# Designing a nanobody against prefoldin subunit 1

The target is prefoldin subunit 1 from Glycine subgen. Soja.

Target sequence: MASISPSSSNTSPSAADLTKQLRLHEVAIAELNNQPSSRAVYQRDGNIFFRTTIQTATATEQKQLESAQAKLKSLN

Starting nanobody, numbered sequentially along the chain: QVKLEESGGGSVQTGGSLRLTCAASGRTSSLKLMGWFRQAPGKEREFVSGIDLSEGIAGYADSVKGRFTISRDNAKNTVDLQMNSLKPEDTAIYYCAATGLSFFGENGDGIDYWGQGTQVTVSS

Structure prediction before any mutation:
Amino acid sequence: MASISPSSSNTSPSAADLTKQLRLHEVAIAELNNQPSSRAVYQRDGNIFFRTTIQTATATEQKQLESAQAKLKSLN
Amino acid sequence: QVKLEESGGGSVQTGGSLRLTCAASGRTSSLKLMGWFRQAPGKEREFVSGIDLSEGIAGYADSVKGRFTISRDNAKNTVDLQMNSLKPEDTAIYYCAATGLSFFGENGDGIDYWGQGTQVTVSS
Repeated sequence: MASISPSSSNTSPSAADLTKQLRLHEVAIAELNNQPSSRAVYQRDGNIFFRTTIQTATATEQKQLESAQAKLKSLN
Repeated sequence: QVKLEESGGGSVQTGGSLRLTCAASGRTSSLKLMGWFRQAPGKEREFVSGIDLSEGIAGYADSVKGRFTISRDNAKNTVDLQMNSLKPEDTAIYYCAATGLSFFGENGDGIDYWGQGTQVTVSS
């Protein structure tokens, strides 16, 4: 039988999907760290797309990074 | 590679309307946000509006809320900006922007994909 990744499930994120999410959060945090600390950003989070601070946006990205890491570690 | 092409700019009188369209082509599946920035002569580039491509959640700068509406058409890979109740202060070059991240900096720093810009001129 051809090897098919468990990530082909339609109802939950795959390990490949979580790895992409993790990389995107890492890039986002690096970009936010490169901005002057007084800069505002327009961030999409949850059901809103709103102006916020670098500090708040970084905290949001860090929380999402940690969530993706935890989900990835839970897959066997 | 993503290419962005704007259209719909032009000149109108105060109180008028224009509709801008940005068409994205190339490897667009990696994009999360598209939006619009503008730059008037002698001023810094500023965020106008953005939209998330997966769920269509829109964001607006305070100066345009209630007057501008952003929308997306994922089948066509386009994003439109409907600009109503235009004021002379809206005169600027409008740039389409796109990113694979979940945010735009307020001046657009760090954004990899930009259109060439389209002029909007609002006369009094």

All structures and outcomes here come from computation, and none has been measured experimentally.

## Variant 1

Q: The starting nanobody is the first incumbent, or best design so far. What does G50I in its CDR2 do?

A: The modelled interface deteriorates sharply. G50 only grazes target F49, and with isoleucine no reliable binding arrangement emerges. The position may have no room for a branched side chain.

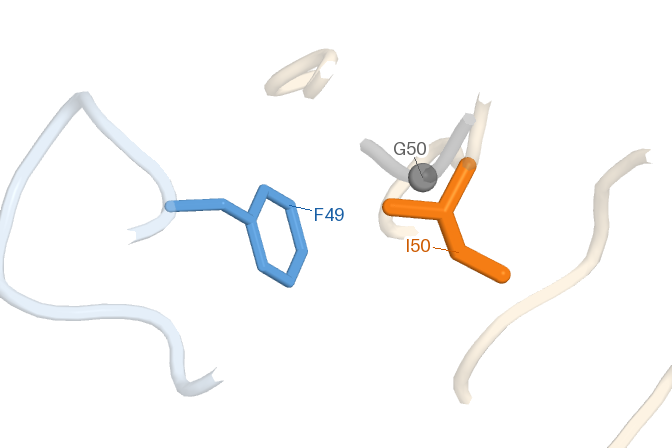
G50I beside target F49, with the old side chain gray, the new one orange and target residues blue. Only one of the repeated predictions is pictured each time, with dashes for its possible hydrogen bonds; a bond that most other predictions lack is treated as absent in the text.

## Variant 2

Q: How does I57L in CDR2 fare alongside D109P in CDR3?

A: The pair is predicted to weaken binding greatly, leaving the nanobody's placement uncertain. In the incumbent, I57 rests against target I48, while D109 forms a backbone hydrogen bond to target Q35 and a salt bridge with R39. Proline removes the charge and constrains the backbone, but either mutation could be responsible.

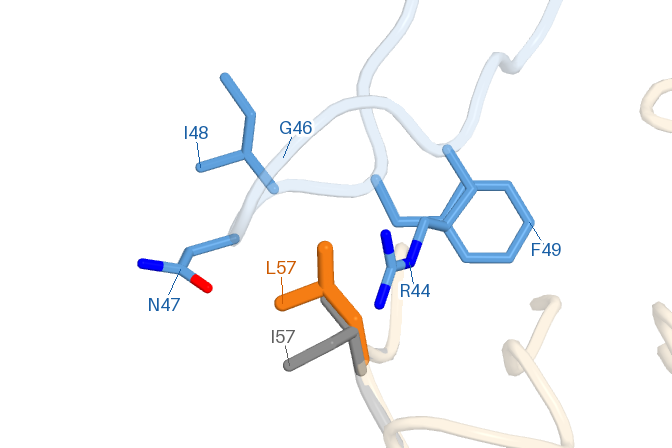
I57L, overlaid on the earlier design's pose, near target R44, I48 and F49.

## Variant 3

Q: What follows from D52Y in CDR2 and E106V in CDR3?

A: They are predicted to destabilize the complex severely, and no dependable docking results. D52 had formed a salt bridge with target R44, and E106 one with target R51, along with hydrogen bonds to the A40 backbone. Removing both acids from this arginine-rich surface is a plausible cause.

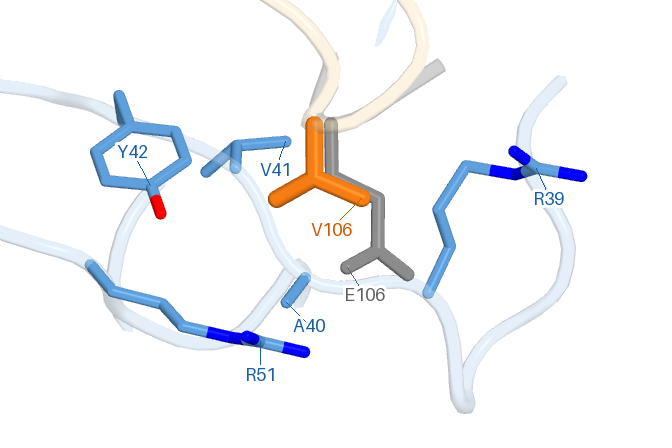
E106V with target R39, A40, Y42 and R51.

## Variant 4

Q: What does adding a hydroxyl through F103Y in CDR3 do?

A: It is expected to reduce affinity. F103 nestles between the target's helix (A28, E31, L32) and strand (V41, Q43). Tyrosine hydrogen-bonds to the A28 backbone but loses the E31 contact, and binder E106 and D109 lose their interactions with target R39. Accommodating the hydroxyl seems to disturb the loop.

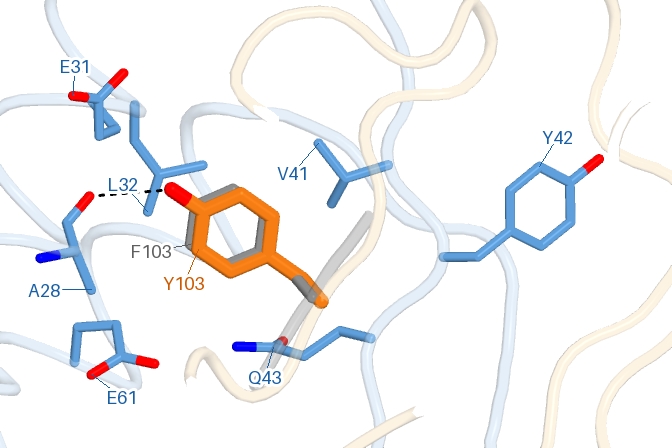
F103Y among target A28, E31, L32, V41 and Q43.

## Variant 5

Q: What happens with G59F in CDR2 and L101H in CDR3?

A: The modelled interface deteriorates badly, with no trustworthy binding mode. G59 had lain at the edge of target F49, and L101 against V27, A28 and E31 on the target helix. Crowding by phenylalanine or the loss of a hydrophobic side chain could each explain this.

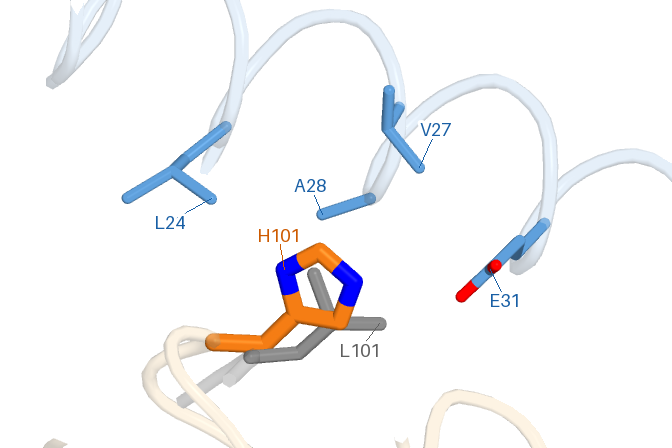
L101H facing target L24, V27, A28 and E31.

## Variant 6

Q: How does G100R in CDR3 compare with the incumbent?

A: It is predicted to strengthen binding and becomes the new incumbent. Glycine hardly reaches target L24, whereas arginine lies against it. No salt bridge appears, so the benefit probably comes from the long aliphatic stem covering a hydrophobic residue.

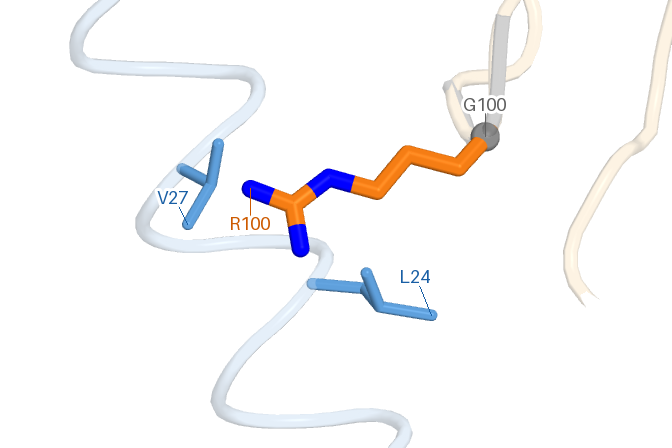
G100R beside target L24 and V27.

## Variant 7

Q: What is the effect of K32Y in CDR1 with G50S in CDR2?

A: The combination is expected to reduce affinity greatly. Y32 meets target L24 more fully than lysine did, and S50, like glycine, only skims target F49. However, binder S102 loses its backbone hydrogen bond with target R44, L33 also leaves R44, and L101 leaves target A28. Those losses apparently outweigh the gains, though neither mutation is isolated.

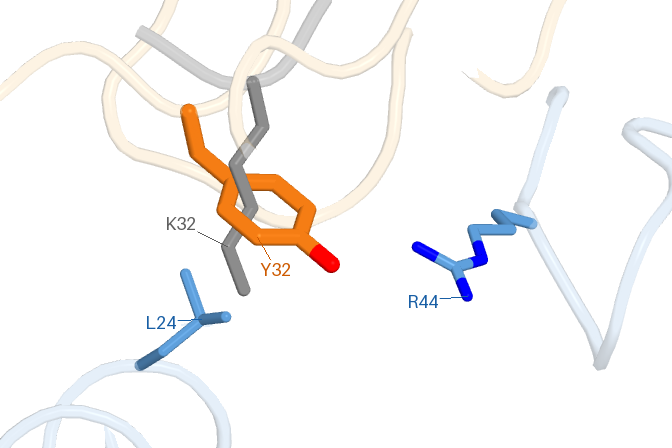
K32Y with target L24 and R44.

## Variant 8

Q: What do F104M and N107R do together in CDR3?

A: The modelled interface improves, and both are carried forward. M104 keeps the backbone hydrogen bond with target Y42 but gives up contact with F49. R107 still touches target R39, without asparagine's hydrogen bond. These local changes do not explain the gain, though a new backbone hydrogen bond from binder G110 to target E31 may contribute.

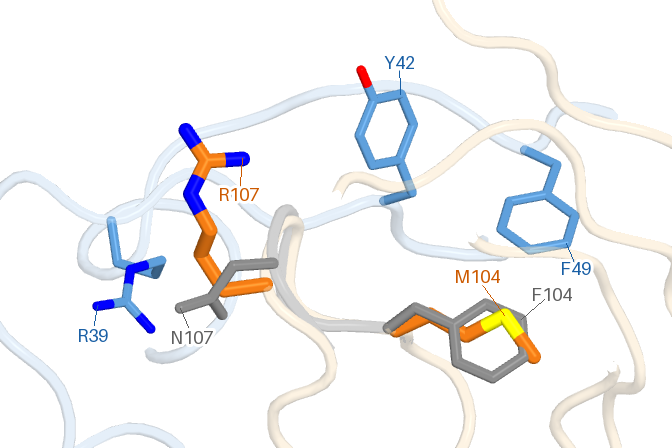
F104M and N107R near target R39, Y42 and F49.

## Variant 9

Q: What comes of A58P in CDR2?

A: Predicted binding is essentially unchanged, so the incumbent stays. Alanine and proline both make only marginal contact with target F49, suggesting that this side chain contributes little.

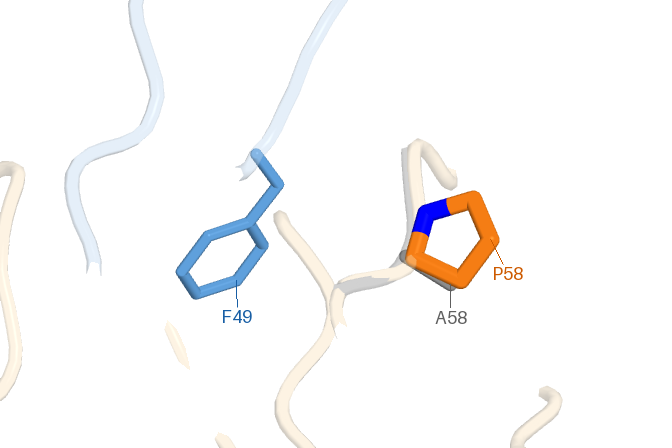
A58P near target F49.

## Variant 10

Q: How does the design respond to E55D in CDR2 and G105V in CDR3?

A: The pair is predicted to stabilize the complex and joins the incumbent. D55 preserves the salt bridge with target R44. G105 only brushed target A40 and V41, while valine fits against Q35 and R39. Binder F103 also reaches target E61, and E106 touches Y42. The added packing may outweigh binder R107 now sitting near the like charge of R39, but neither mutation is tested alone.

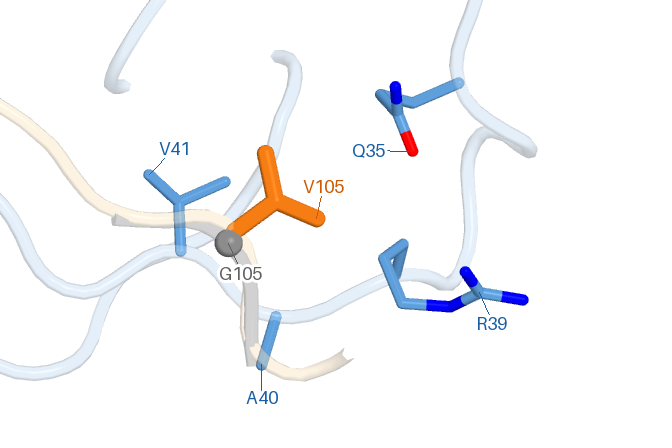
G105V with target Q35, R39, A40 and V41.

## Variant 11

Q: What results from M104S and D109E in CDR3?

A: They are predicted to weaken binding. S104 retains the backbone hydrogen bond with target Y42, and E109 keeps the contact with target Q35 while adding a salt bridge to R39. The contacts do not account for the decline, although serine's smaller bulk might matter.

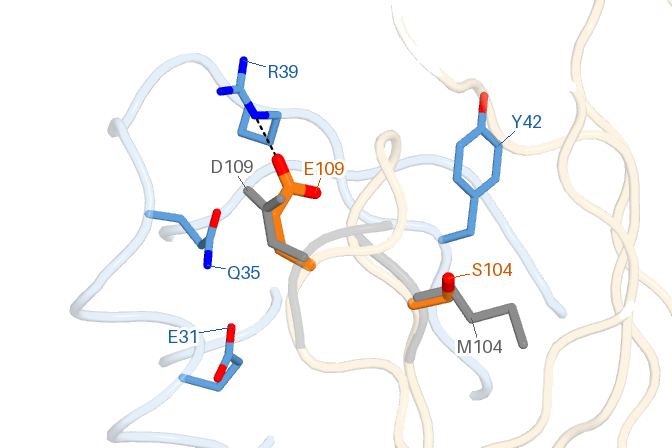
D109E and M104S with target E31, Q35, R39 and Y42.

## Variant 12

Q: What does trimming a CDR2 side chain with I57V do?

A: The modelled interface holds steady, and the incumbent keeps I57. Valine gives up target N47 but still contacts R44 and I48, so the extra carbon appears dispensable.

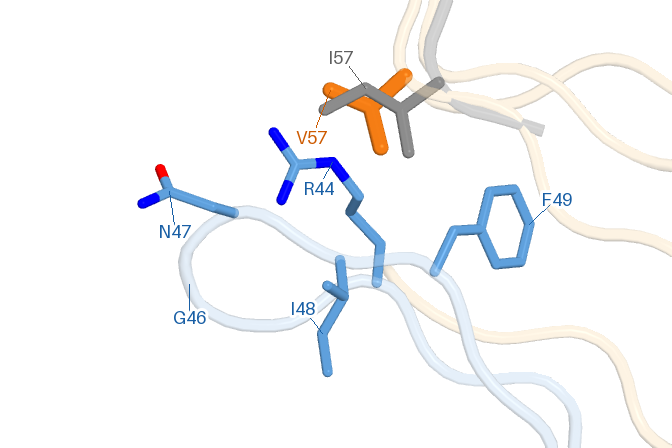
I57V beside target R44, N47 and I48.

## Variant 13

Q: How does L33R in CDR1 fare?

A: A large drop in affinity is expected. Arginine still touches target R44 and F49, as leucine did, but backbone hydrogen bonds vanish between binder S102 and target R44 and between binder G110 and target E31. A longer, positive side chain beside R44 probably unsettles CDR3.

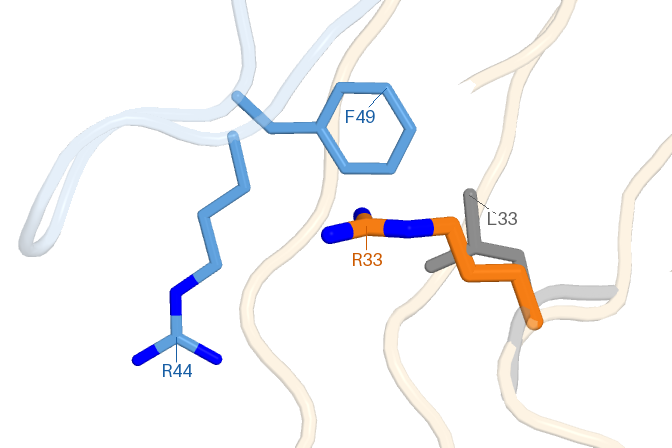
L33R against target R44 and F49.

## Variant 14

Q: What happens with I51V in CDR2 and D109S in CDR3?

A: Expected affinity stays about level, and neither is kept. Position 51 remains peripheral to target F49. S109 replaces aspartate's packing against target Q35 with hydrogen bonds to E31 and Q35, suggesting that this design does not need an acid here.

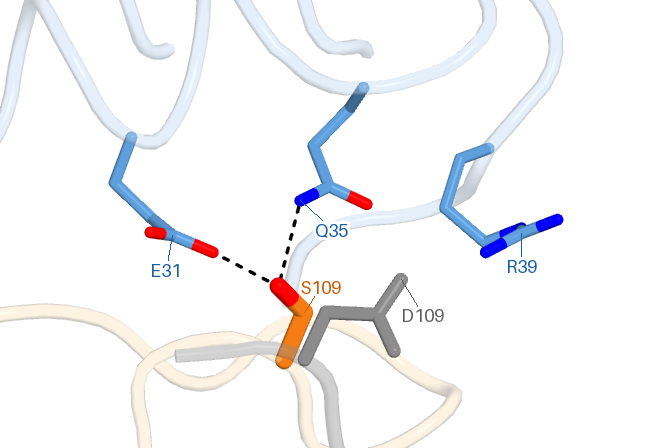
D109S near target E31, Q35 and R39.

## Variant 15

Q: What does swapping acid for hydrocarbon with D55L in CDR2 do?

A: The predicted stability of the complex hardly changes, and D55 stays. The salt bridge with target R44 disappears, and leucine only grazes R44 and G46. That bridge may be redundant because binder D52 also pairs with R44, or a new hydrogen bond from binder D109 to target Q35 may compensate.

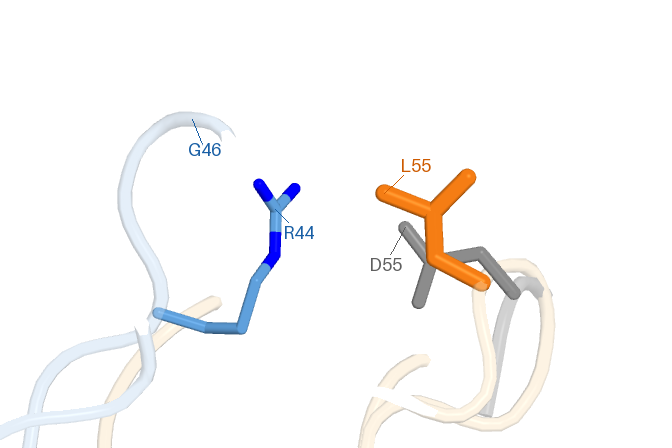
D55L beside target R44 and G46.

## Variant 16

Q: What is the outcome of S102P with F103Y in CDR3?

A: The modelled interface deteriorates. P102 keeps the backbone hydrogen bond with target R44 and touches E61. Y103 again hydrogen-bonds to the target's A28 backbone but loses E61, and binder G110 loses its bond to target E31. F103Y was unfavorable alone, so proline need not be the cause.

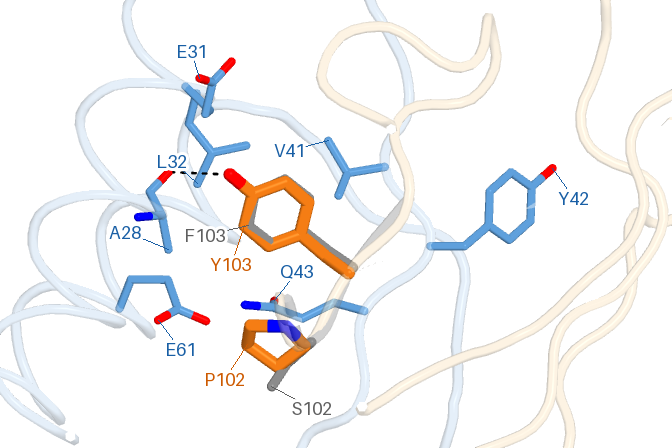
F103Y and S102P with target A28, L32, V41, Q43 and E61.

## Variant 17

Q: How do V105T and R107N in CDR3 compare with the incumbent?

A: Predicted binding is much the same, so the incumbent stands. T105, shaped like valine, still meets target Q35 and R39 and adds V41. N107 restores a hydrogen bond to R39 and removes the like-charge pairing. These gains may be offset as binder F103 loses target V41 and E61, and E106 loses Y42.

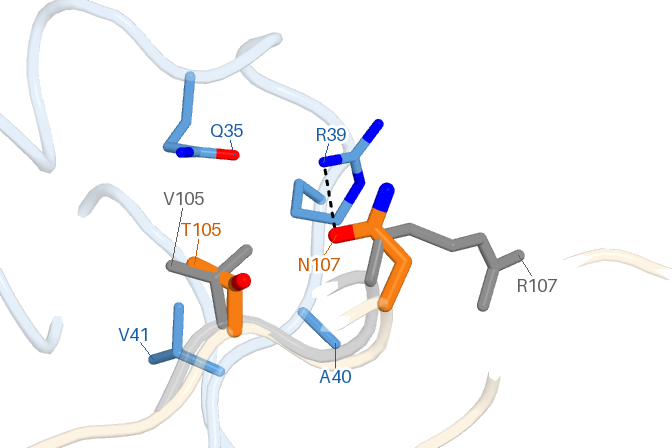
V105T and R107N with target Q35, R39, A40 and V41.

## Variant 18

Q: What follows from L33I in CDR1 and F103G in CDR3?

A: They are predicted to destabilize the complex greatly. I33 keeps target F49 but loses R44. G103 gives up the ring's packing between helix and strand and only skirts target Y42 and Q43, while binder L101 gains target L24 and V27. The missing ring is the likelier cause, though I33 may contribute.

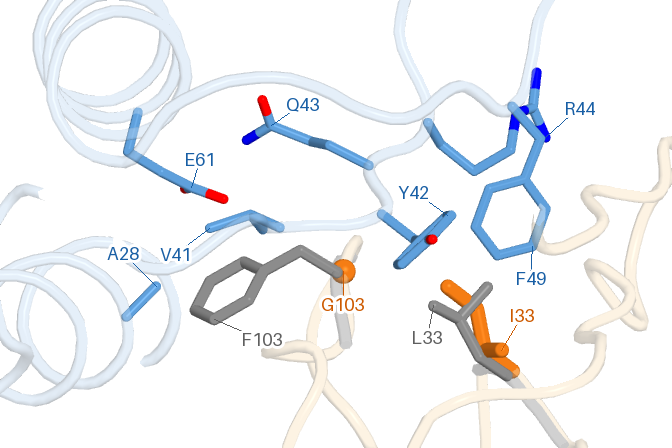
F103G and L33I with target A28, V41, Q43, R44 and F49.

## Variant 19

Q: What do G50H in CDR2 and G110R in CDR3 do together?

A: The pair is predicted to weaken binding substantially. H50 presses against target Y42 and F49, and R110 trades glycine's backbone hydrogen bond with target E31 for a salt bridge. Meanwhile, binder L33 and D52 lose packing against target R44, and I57 leaves target I48. Bulk at position 50 may displace these neighbors, although R110 cannot be excluded.

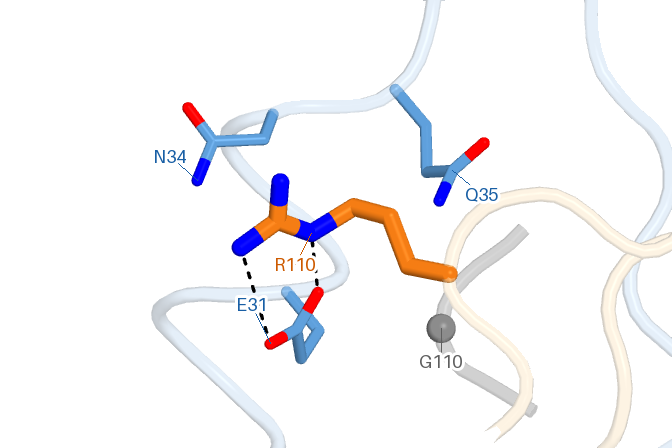
G110R near target E31, N34 and Q35.

## The resulting design

The best design overall is variant 10, which carries E55D, G100R, F104M, G105V and N107R. Its interface is modelled with confidence, and it is predicted to bind far more strongly than the starting nanobody.

Final sequence: QVKLEESGGGSVQTGGSLRLTCAASGRTSSLKLMGWFRQAPGKEREFVSGIDLSDGIAGYADSVKGRFTISRDNAKNTVDLQMNSLKPEDTAIYYCAATRLSFMVERGDGIDYWGQGTQVTVSS

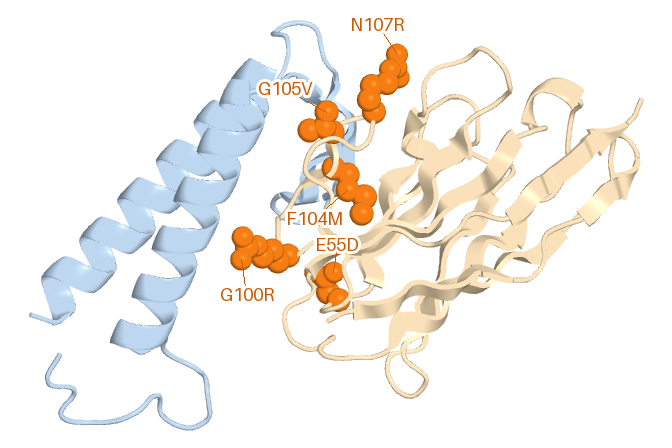
The final complex, with the target pale blue, the binder pale orange and side chains that differ from the start as orange spheres.

## What this target wants

The predictions favor a CDR3 that runs along the target's strand, with backbone hydrogen bonds from binder positions 102, 104 and 106 to target R44, Y42 and A40. Phenylalanine is preferred at 103, between that strand and the helix. Around it, the favored design covers target L24 with a long side chain at 100, meets A28 with L101, and fills the space by Q35 and R39 with a small branched residue at 105.

Outside CDR3, it keeps hydrophobic L33 against target R44 and F49, framework F47 against Y42, and isoleucine or valine at 57 against I48. The acids D52 and E106, paired with target R44 and R51, look worth preserving, although they were only replaced together. Binder positions 55, 58, 107 and 109 appear more tolerant.

The predictions disfavor arginine at 33, tyrosine or glycine at 103, and replacing G50, since every variant that did so fared far worse. They also suggest that an extra salt bridge or hydrogen bond is a poor trade when it disturbs the existing packing and backbone pairing.